# A nanobody against a Pseudomonas DUF6508 domain-containing protein

Target, a DUF6508 domain-containing protein from Pseudomonas: MSSTISNNDLSIILTAAPDFKRLKVAGSLDKAWRQTLWLFLHVLYQQGFVLSFDWQAEFAGKEKDLADVGALRVMSLEGVRKVLTAHVRMDRLCEGHLNSIAESGYLEQLVERLNVLRS

Starting nanobody, numbered sequentially along its chain: EVQLVESGGGLVQPGGSLRLSCAASGRVSSIIEIGWFRQAPGQEREFVALILVLIDIPDYSDSAKGRFTISRDNAKNTVYLQMNSLKPEDTGVYFCAARTRERLIRYYWGQGTQVTVSS

Modelled complex:
Amino acid sequence: MSSTISNNDLSIILTAAPDFKRLKVAGSLDKAWRQTLWLFLHVLYQQGFVLSFDWQAEFAGKEKDLADVGALRVMSLEGVRKVLTAHVRMDRLCEGHLNSIAESGYLEQLVERLNVLRS
Amino acid sequence: EVQLVESGGGLVQPGGSLRLSCAASGRVSSIIEIGWFRQAPGQEREFVALILVLIDIPDYSDSAKGRFTISRDNAKNTVYLQMNSLKPEDTGVYFCAARTRERLIRYYWGQGTQVTVSS
Repeated sequence: MSSTISNNDLSIILTAAPDFKRLKVAGSLDKAWRQTLWLFLHVLYQQGFVLSFDWQAEFAGKEKDLADVGALRVMSLEGVRKVLTAHVRMDRLCEGHLNSIAESGYLEQLVERLNVLRS
Repeated sequence: EVQLVESGGGLVQPGGSLRLSCAASGRVSSIIEIGWFRQAPGQEREFVALILVLIDIPDYSDSAKGRFTISRDNAKNTVYLQMNSLKPEDTGVYFCAARTRERLIRYYWGQGTQVTVSS
């Protein structure tokens, strides 16, 4: 599985970004919002964005890094990939996890960082 | 609504193999993710493997990667987990789980099948 993400791959991912405006207007229980989140997840997998690594070991003792908006502003593409991958993996263990990080505003900040990183 | 029925669990020696089956019935055309979780006594349920149905891409936990293979027979609406090089730490109840486009966040769960790896 390729770990390299091109600018074209990033463009496809960003085009599939969840509808955060719909989230803010209609709320996290809205079916259309949830469908955009689910589509985003599939595009991440389809473009090979989700990394294979020991995410639990990587973030052991660093759990606050997974929600640190300030750290995002200087985070590399690889860093963002690792953090987003960790949240995707956590969603399988805790139903609704991705929805929760969207509600907090963190997911939107992750997506915005990806937009900045696209060159 | 979806029903999931597992089979193929049993007692096997370390280094052995088992093939689990999960037969899906009901509104199977609405399934968007299907796969396997496991739970050892006294432990949290953990992700093993799943297939993203619409894009036919499998995903594996770190512990499963390289040893387990998830596959699907669409004609029989059945998902398989081929488990090779089994270790005592693979012991647990293996659950089939599926998400549907109508429910999106929560899984439907099978009853589970016991896998015991012991000499």

All structures and binding effects described here come from computation, and none has been measured.

## CDR2 and the end of CDR3

What does p.Asp59Glu/p.Arg106Tyr do to the starting nanobody?

Result: Predicted affinity is lower, so the starting design remains the template, the best design so far. Binder Asp59 hydrogen-bonds to target Tyr45 and forms salt bridges with target Arg89 and Arg92, while binder Arg106 rests against target Glu95. Glutamate keeps the charge but may be too long for that network, although the mutant's own contacts are uncertain.

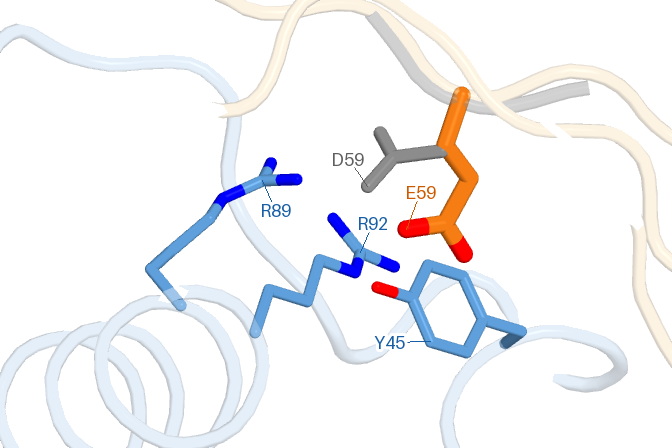
Edit p.Asp59Glu is overlaid on the template's pose, with the old side chain gray, the new one orange and target Tyr45, Arg89 and Arg92 blue. Here and below, any dashes link polar atoms that lie close in one sampled model; the description keeps to bonds found in a majority of the models.

How does p.Leu54Phe/p.Ile55Leu compare with the template?

Result: This mutant is expected to be a weaker binder. Binder Leu54 has no consistent partner, whereas its neighbour Ile55 lies against target His42 and Gln46. Both replacements remain hydrophobic, which suggests a problem of size or shape, but the mutant cannot be placed reliably enough to check.

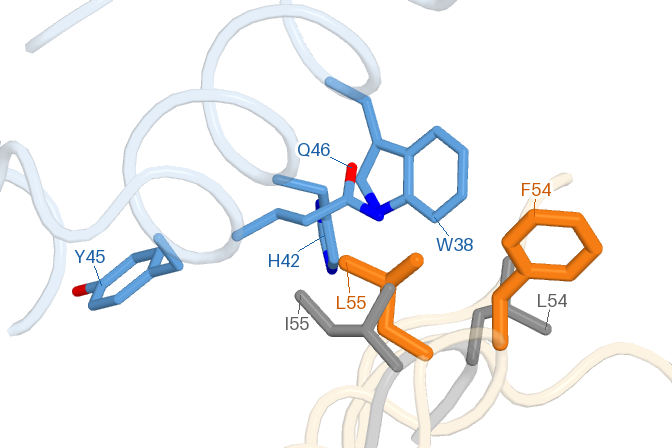
Edits p.Leu54Phe/p.Ile55Leu appear with target Trp38, His42, Tyr45 and Gln46.

What follows from p.Leu54Ala/p.Arg106Gln?

Result: The pair brings a predicted loss. Alanine trims a binder side chain with no regular target contact, and glutamine removes a positive charge beside target Glu95. Weaker electrostatic attraction is plausible, but the new arrangement is unresolved and neither edit is tested alone.

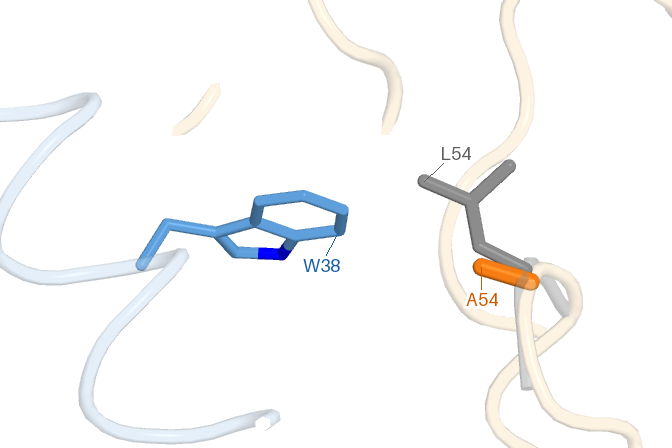
Edit p.Leu54Ala is laid onto the template's pose, with target Trp38.

## Around target Arg34, Asp91 and Glu95

Which way does p.Arg101Ser/p.Ile105Thr move predicted affinity?

Result: Predicted affinity is lower. In the template, Arg101 only grazes target Lys31, and Ile105 sits against target Arg34 and Asn99. Both binder side chains become smaller and acquire a hydroxyl group. With no dependable model of the mutant complex, the contacts do not explain the loss.

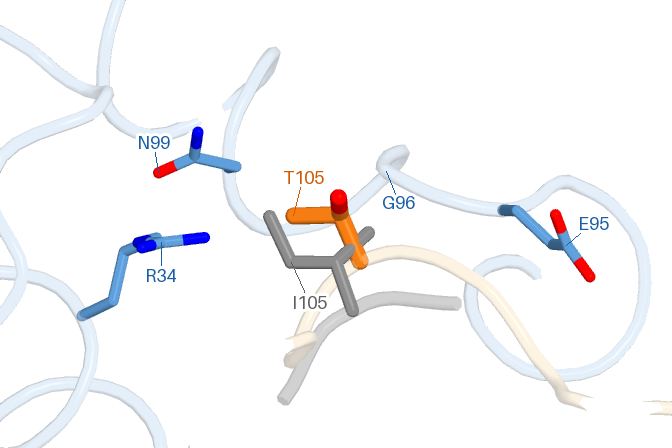
Edit p.Ile105Thr is shown among target Arg34, Glu95, Gly96 and Asn99.

What is the effect of p.Asp59Pro/p.Tyr107Leu?

Result: A weaker binder is expected, with an uncertain position on the target. Proline cannot make the salt bridges that binder Asp59 forms with target Arg89 and Arg92. Binder Tyr107 leans on target Glu95 and shares a backbone hydrogen bond with it. Leucine could in principle keep that bond but offers a different surface, so either edit may contribute.

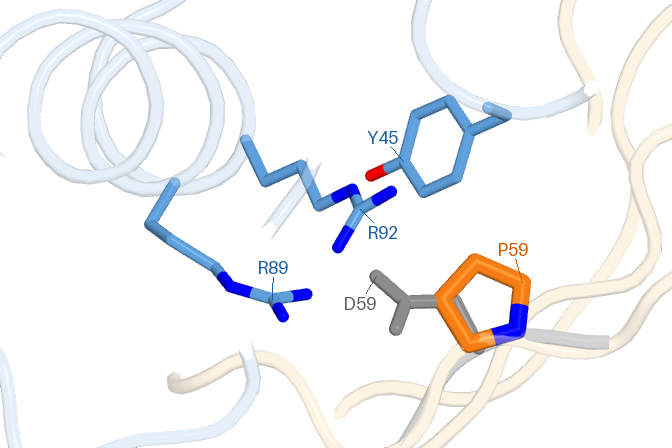
Edit p.Asp59Pro is superimposed on the template's pose beside target Tyr45, Arg89 and Arg92.

How does p.Ile55Val/p.Ile105Thr fare?

Result: Predicted affinity is about unchanged, and the template stays as it is. Binder Ile55 meets target His42 and Gln46, and binder Ile105 meets target Arg34 and Asn99. Valine and threonine both keep isoleucine's branch next to the backbone, which may preserve enough of its shape. The mutant's placement is too doubtful to confirm this.

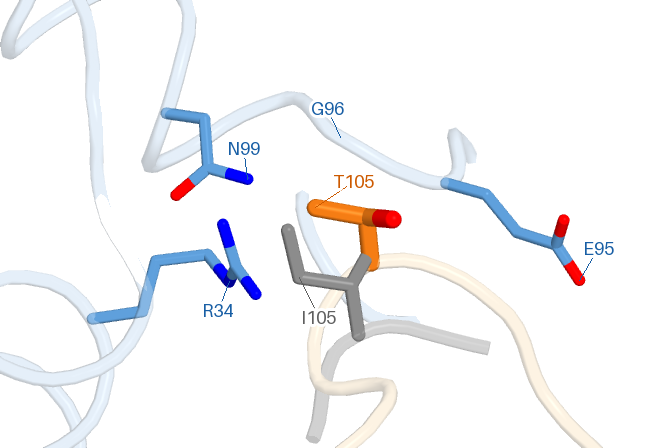
Edit p.Ile105Thr is drawn with target Arg34, Glu95, Gly96 and Asn99.

What happens with p.Arg103Asp/p.Ile105Ser?

Result: There is a predicted loss, and no clear picture of the new contacts. Binder Arg103 has no lasting target partner, though reversing its charge could affect the loop. Serine at binder position 105 lacks the branch that threonine retains, and may offer too little surface to target Arg34 and Asn99.

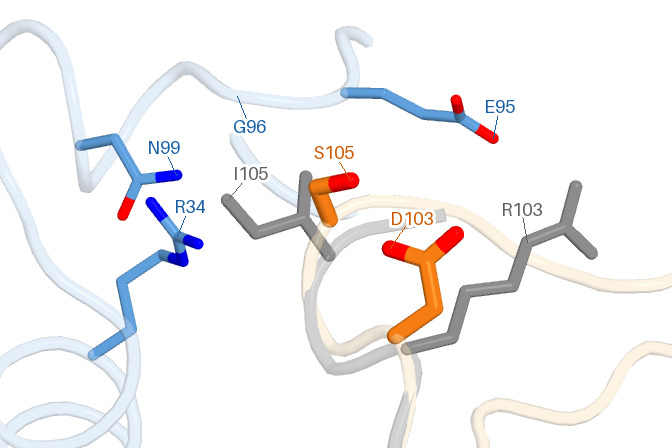
Edits p.Arg103Asp/p.Ile105Ser appear with target Arg34, Glu95, Gly96 and Asn99.

Where does p.Arg99Gly/p.Arg101Ser stand against the template?

Result: Its predicted affinity is lower. Glycine cannot supply the salt bridge from binder Arg99 to target Asp91, and may also loosen CDR3. That seems a likelier cost than altering binder Arg101's faint contact with target Lys31, but the mutant's binding geometry is undetermined.

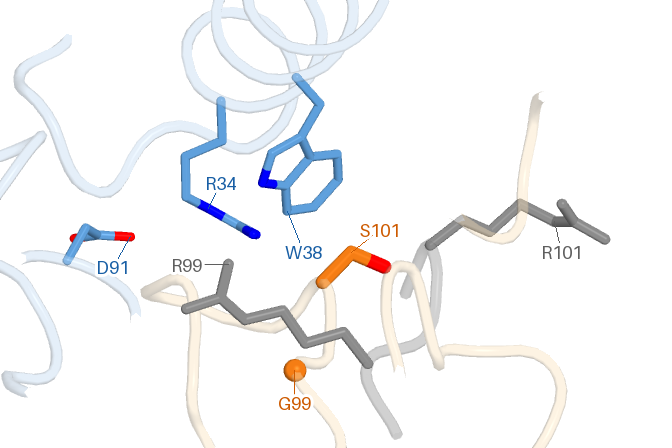
Edits p.Arg99Gly/p.Arg101Ser are shown with target Arg34, Trp38 and Asp91.

What does p.Arg99Lys/p.Arg101Pro do at the same positions?

Result: This mutant is also expected to be a weaker binder. Lysine keeps a positive charge for target Asp91 but lacks arginine's flat, forked hydrogen-bonding group. Proline, replacing the arginine that brushes target Lys31, restricts the binder's backbone. Either could matter, and no trustworthy pose settles the question.

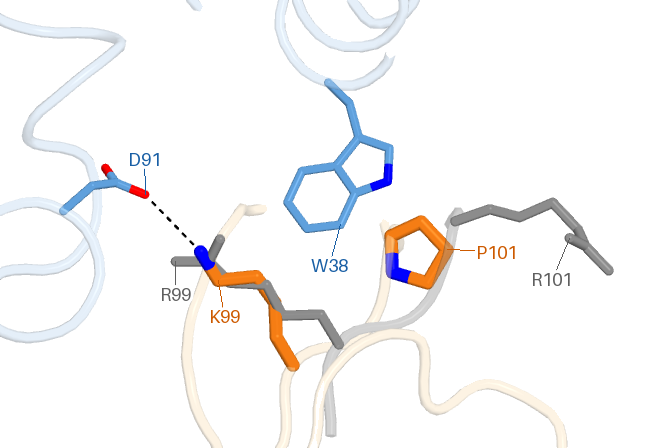
Edits p.Arg99Lys/p.Arg101Pro are drawn with target Trp38 and Asp91.

## The target helix from Trp38 to Gln46

How does the nanobody respond to p.Leu52Lys/p.Ile57Glu?

Result: The edits give a predicted loss. Binder Leu52 nestles against target His42 and Tyr45, while binder Ile57 just reaches target Tyr45 and Gln46. Charged groups are costly to remove from water and probably suit this partly aromatic surface poorly, though where they end up is unclear.

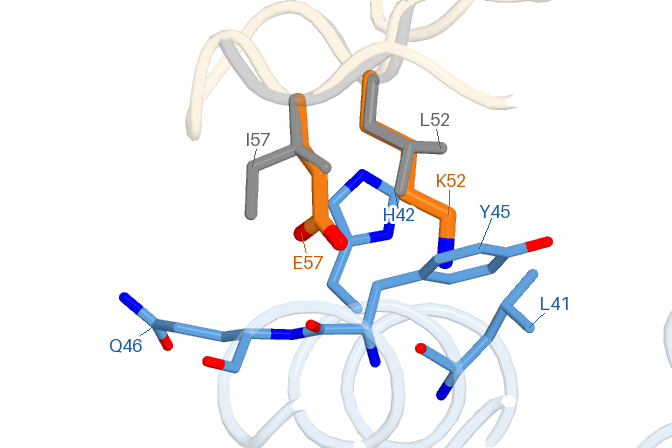
Edits p.Leu52Lys/p.Ile57Glu are overlaid on the template's pose, with target Leu41, His42, Tyr45 and Gln46.

What comes of p.Ile57Thr/p.Arg99Thr?

Result: Predicted affinity is lower, and the complex is poorly defined. Binder Ile57 has only marginal contact with target Tyr45 and Gln46, whereas binder Arg99 pairs with target Asp91. Neutral threonine cannot replace that salt bridge. The glycine, lysine and threonine mutants together suggest a preference for arginine here, although each carries a second edit.

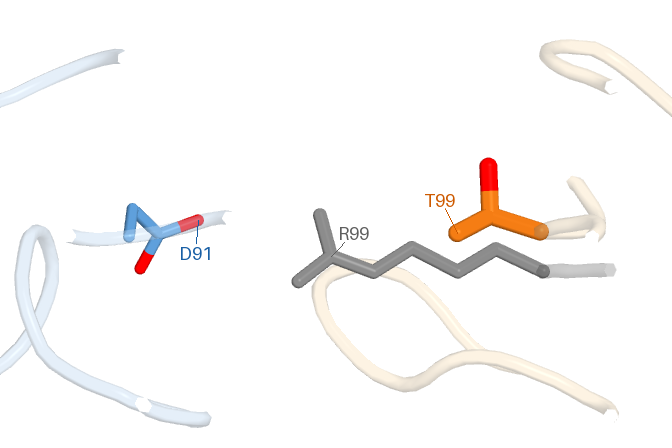
Edit p.Arg99Thr is shown with target Asp91.

What is predicted for p.Glu33Val/p.Leu54Arg?

Result: A weaker binder is expected. Binder Glu33 scarcely reaches target Leu41, and binder Leu54 has no stable contact. The edits remove a negative charge and add a positive one, but these sparse contacts and the mutant's unsettled position leave the outcome unexplained.

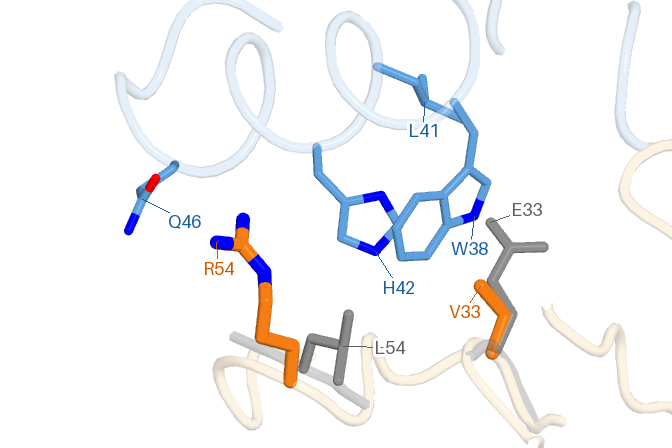
Edits p.Glu33Val/p.Leu54Arg are laid onto the template's pose, with target Trp38, Leu41, His42 and Gln46.

How does p.Ile32His/p.Asp59Glu compare?

Result: It shows a predicted loss, without a reliable bound arrangement. Histidine puts a more polar group where binder Ile32 touches target Trp38. Glutamate again lengthens the side chain serving target Tyr45, Arg89 and Arg92. Its presence in another losing pair hints that reach matters as well as charge, without proving it.

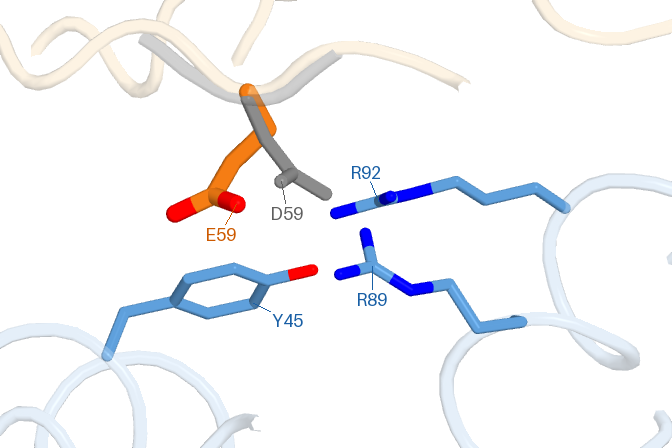
Edit p.Asp59Glu is superimposed on the template's pose, with target Tyr45, Arg89 and Arg92.

## The binder loops around target Gln35, His42 and Glu95

What does p.Arg101Asp/p.Tyr107Lys do to predicted binding?

Result: Predicted affinity is lower than the template's. Binder Arg101 lies at the edge of target Lys31, and binder Tyr107 against target Glu95, so both new charges look complementary. Neither pairing can be established in the uncertain model. One reading is that the tyrosine ring offers more here than a flexible, charged chain does.

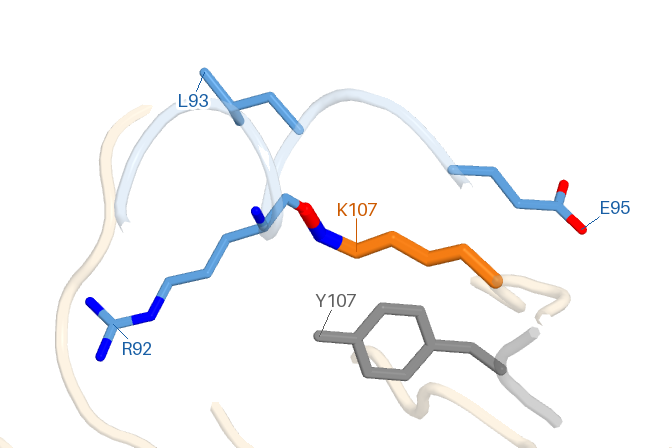
Edit p.Tyr107Lys appears with target Arg92, Leu93 and Glu95.

What is the outcome of p.Ile32Trp/p.Arg106Lys?

Result: This is a predicted gain, and both edits enter the template. Where binder Ile32 touches only target Trp38, Trp32 spreads across target Gln35, Trp38 and Leu39. Binder Lys106 keeps the positive charge and the contact with target Glu95. The broad indole ring covering more of the helix is the likelier source of the gain, though the edits are not tested separately.

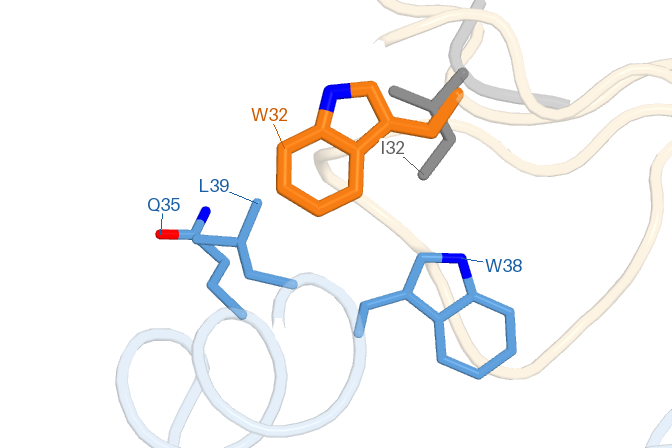
Edit p.Ile32Trp is shown with target Gln35, Trp38 and Leu39.

How does p.Ile55Leu/p.Leu104Tyr fare on this template?

Result: The mutant is expected to be a weaker binder and is not kept. Binder Leu55 still meets target His42 and Gln46. However, binder Leu104 contacts target Arg34, Gln35 and Trp38, and tyrosine retains only Trp38. Elsewhere, binder Trp32 loses target Leu39, while binder Ile57 settles against target Tyr45. The bulkier tyrosine may fit the helix less well and disturb nearby packing.

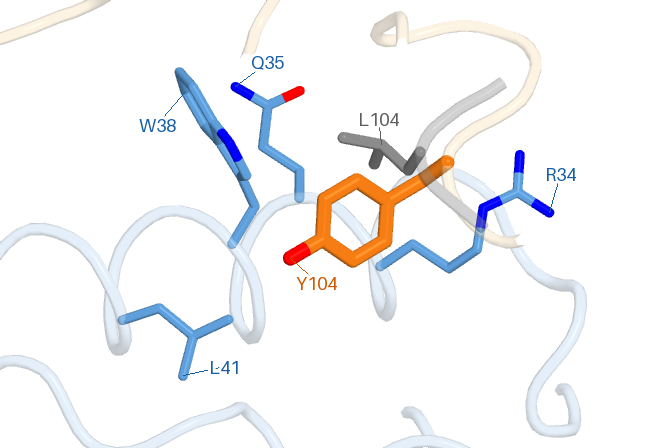
Edit p.Leu104Tyr is drawn with target Arg34, Gln35, Trp38 and Leu41.

What follows from p.Leu50Lys/p.Tyr107Glu?

Result: The predicted loss is large. Binder Leu50 lies against target Arg92, so lysine would bring positive charges together. Glutamate in place of binder Tyr107 would likewise put a negative charge beside target Glu95. Repulsion and lost packing are reasonable inferences from the template, as the mutant has no convincing pose of its own.

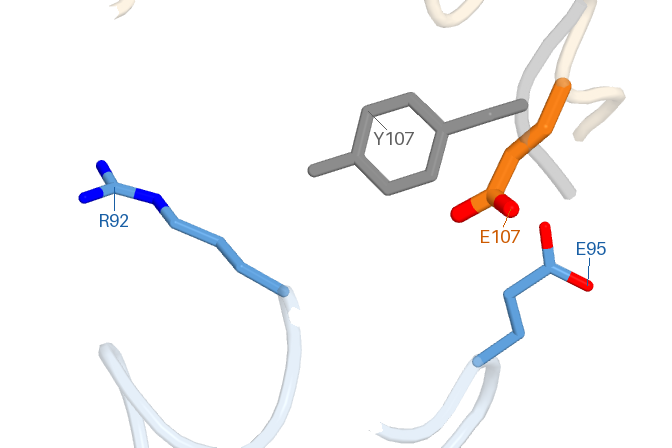
Edit p.Tyr107Glu is overlaid on the template's pose, with target Arg92 and Glu95.

Where does p.Ile55Leu/p.Ile57Gln leave predicted affinity?

Result: Predicted affinity is far lower, and the template is unchanged. Leucine shifts the branching of binder Ile55 against target His42 and Gln46. Glutamine adds polarity where binder Ile57 skims target Tyr45 and Gln46. The hydrophobic face of CDR2 may be disrupted, but the new contacts are unknown and the old ones do not account for so large a drop.

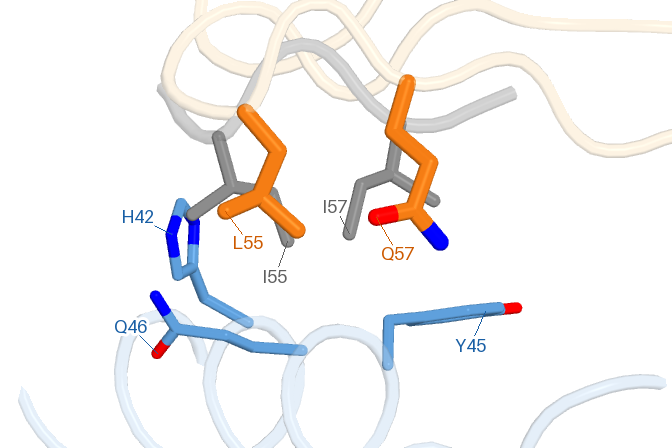
Edits p.Ile55Leu/p.Ile57Gln appear with target His42, Tyr45 and Gln46.

What happens with p.Val28Thr/p.Arg101Ser?

Result: A much stronger binder is expected, and both edits are carried forward. Neither valine nor threonine at binder position 28 has a steady target partner. Binder Arg101 only brushes target Gln35 in the template, whereas Ser101 makes a backbone hydrogen bond with it. Binder Glu33 also switches from resting against target Trp38 to hydrogen-bonding with it.

The smaller serine may let CDR3 settle closer to the helix. Yet p.Arg101Ser also appears in earlier predicted losses, paired with p.Ile105Thr or p.Arg99Gly on the starting design. Any benefit therefore seems to depend on the surrounding sequence, and an indirect contribution from binder Thr28 cannot be excluded.

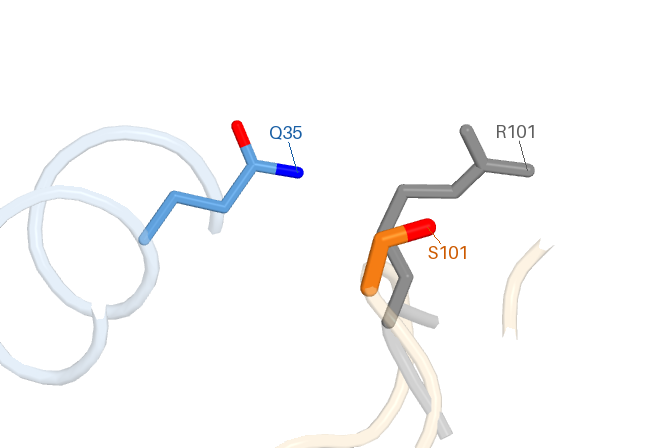
Edit p.Arg101Ser is shown with target Gln35.

## The whole interface

The best design overall carries p.Val28Thr/p.Ile32Trp/p.Arg101Ser/p.Arg106Lys. Its predicted affinity is far higher than that of the starting nanobody, and its interface is modelled with confidence.

Final sequence: EVQLVESGGGLVQPGGSLRLSCAASGRTSSIWEIGWFRQAPGQEREFVALILVLIDIPDYSDSAKGRFTISRDNAKNTVYLQMNSLKPEDTGVYFCAARTSERLIKYYWGQGTQVTVSS

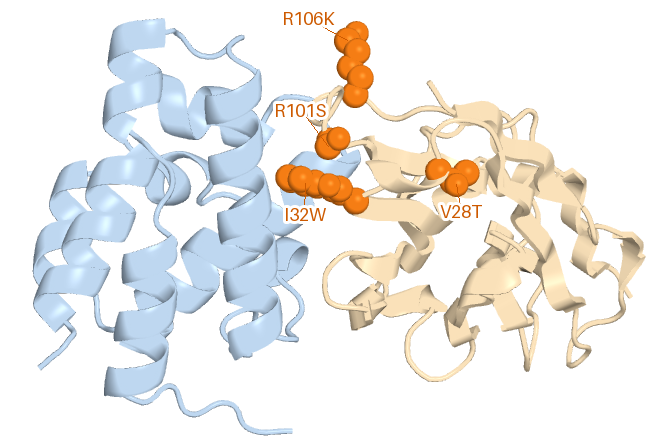
The whole final complex shows the target in pale blue, the binder in pale orange and the side chains that differ from the start as orange spheres.

Along the target helix from Arg34 to Gln46, the predictions favor well-fitted hydrophobic side chains. These are a broad aromatic ring at binder position 32 and aliphatic chains at Leu52, Leu54, Ile55, Leu104 and Ile105. Valine at 55 with threonine at 105 appears tolerated on the starting design. With Trp32, Lys106 and Thr28 present, a small serine suits binder position 101, where a backbone hydrogen bond reaches target Gln35, and binder Glu33 adds a hydrogen bond to target Trp38.

Across the target's charged patch, they favor complementary charges of the appropriate length and shape: binder Asp59 for target Arg89 and Arg92, binder Arg99 for target Asp91, and lysine or arginine at binder position 106 for target Glu95. Binder Phe37, Phe47 and Leu50 provide a nonpolar bed for target Arg92, and aromatic binder Tyr107 lies against target Glu95.

The predictions argue against replacing binder Asp59 or Arg99, even with the same charge, and against tyrosine at 104, leucine at 55, polar residues at 57 and charges at 50, 52 or 107. Because the edits come in pairs, these preferences are inferences. The clearest warning is against setting like charges beside target Arg92 and Glu95.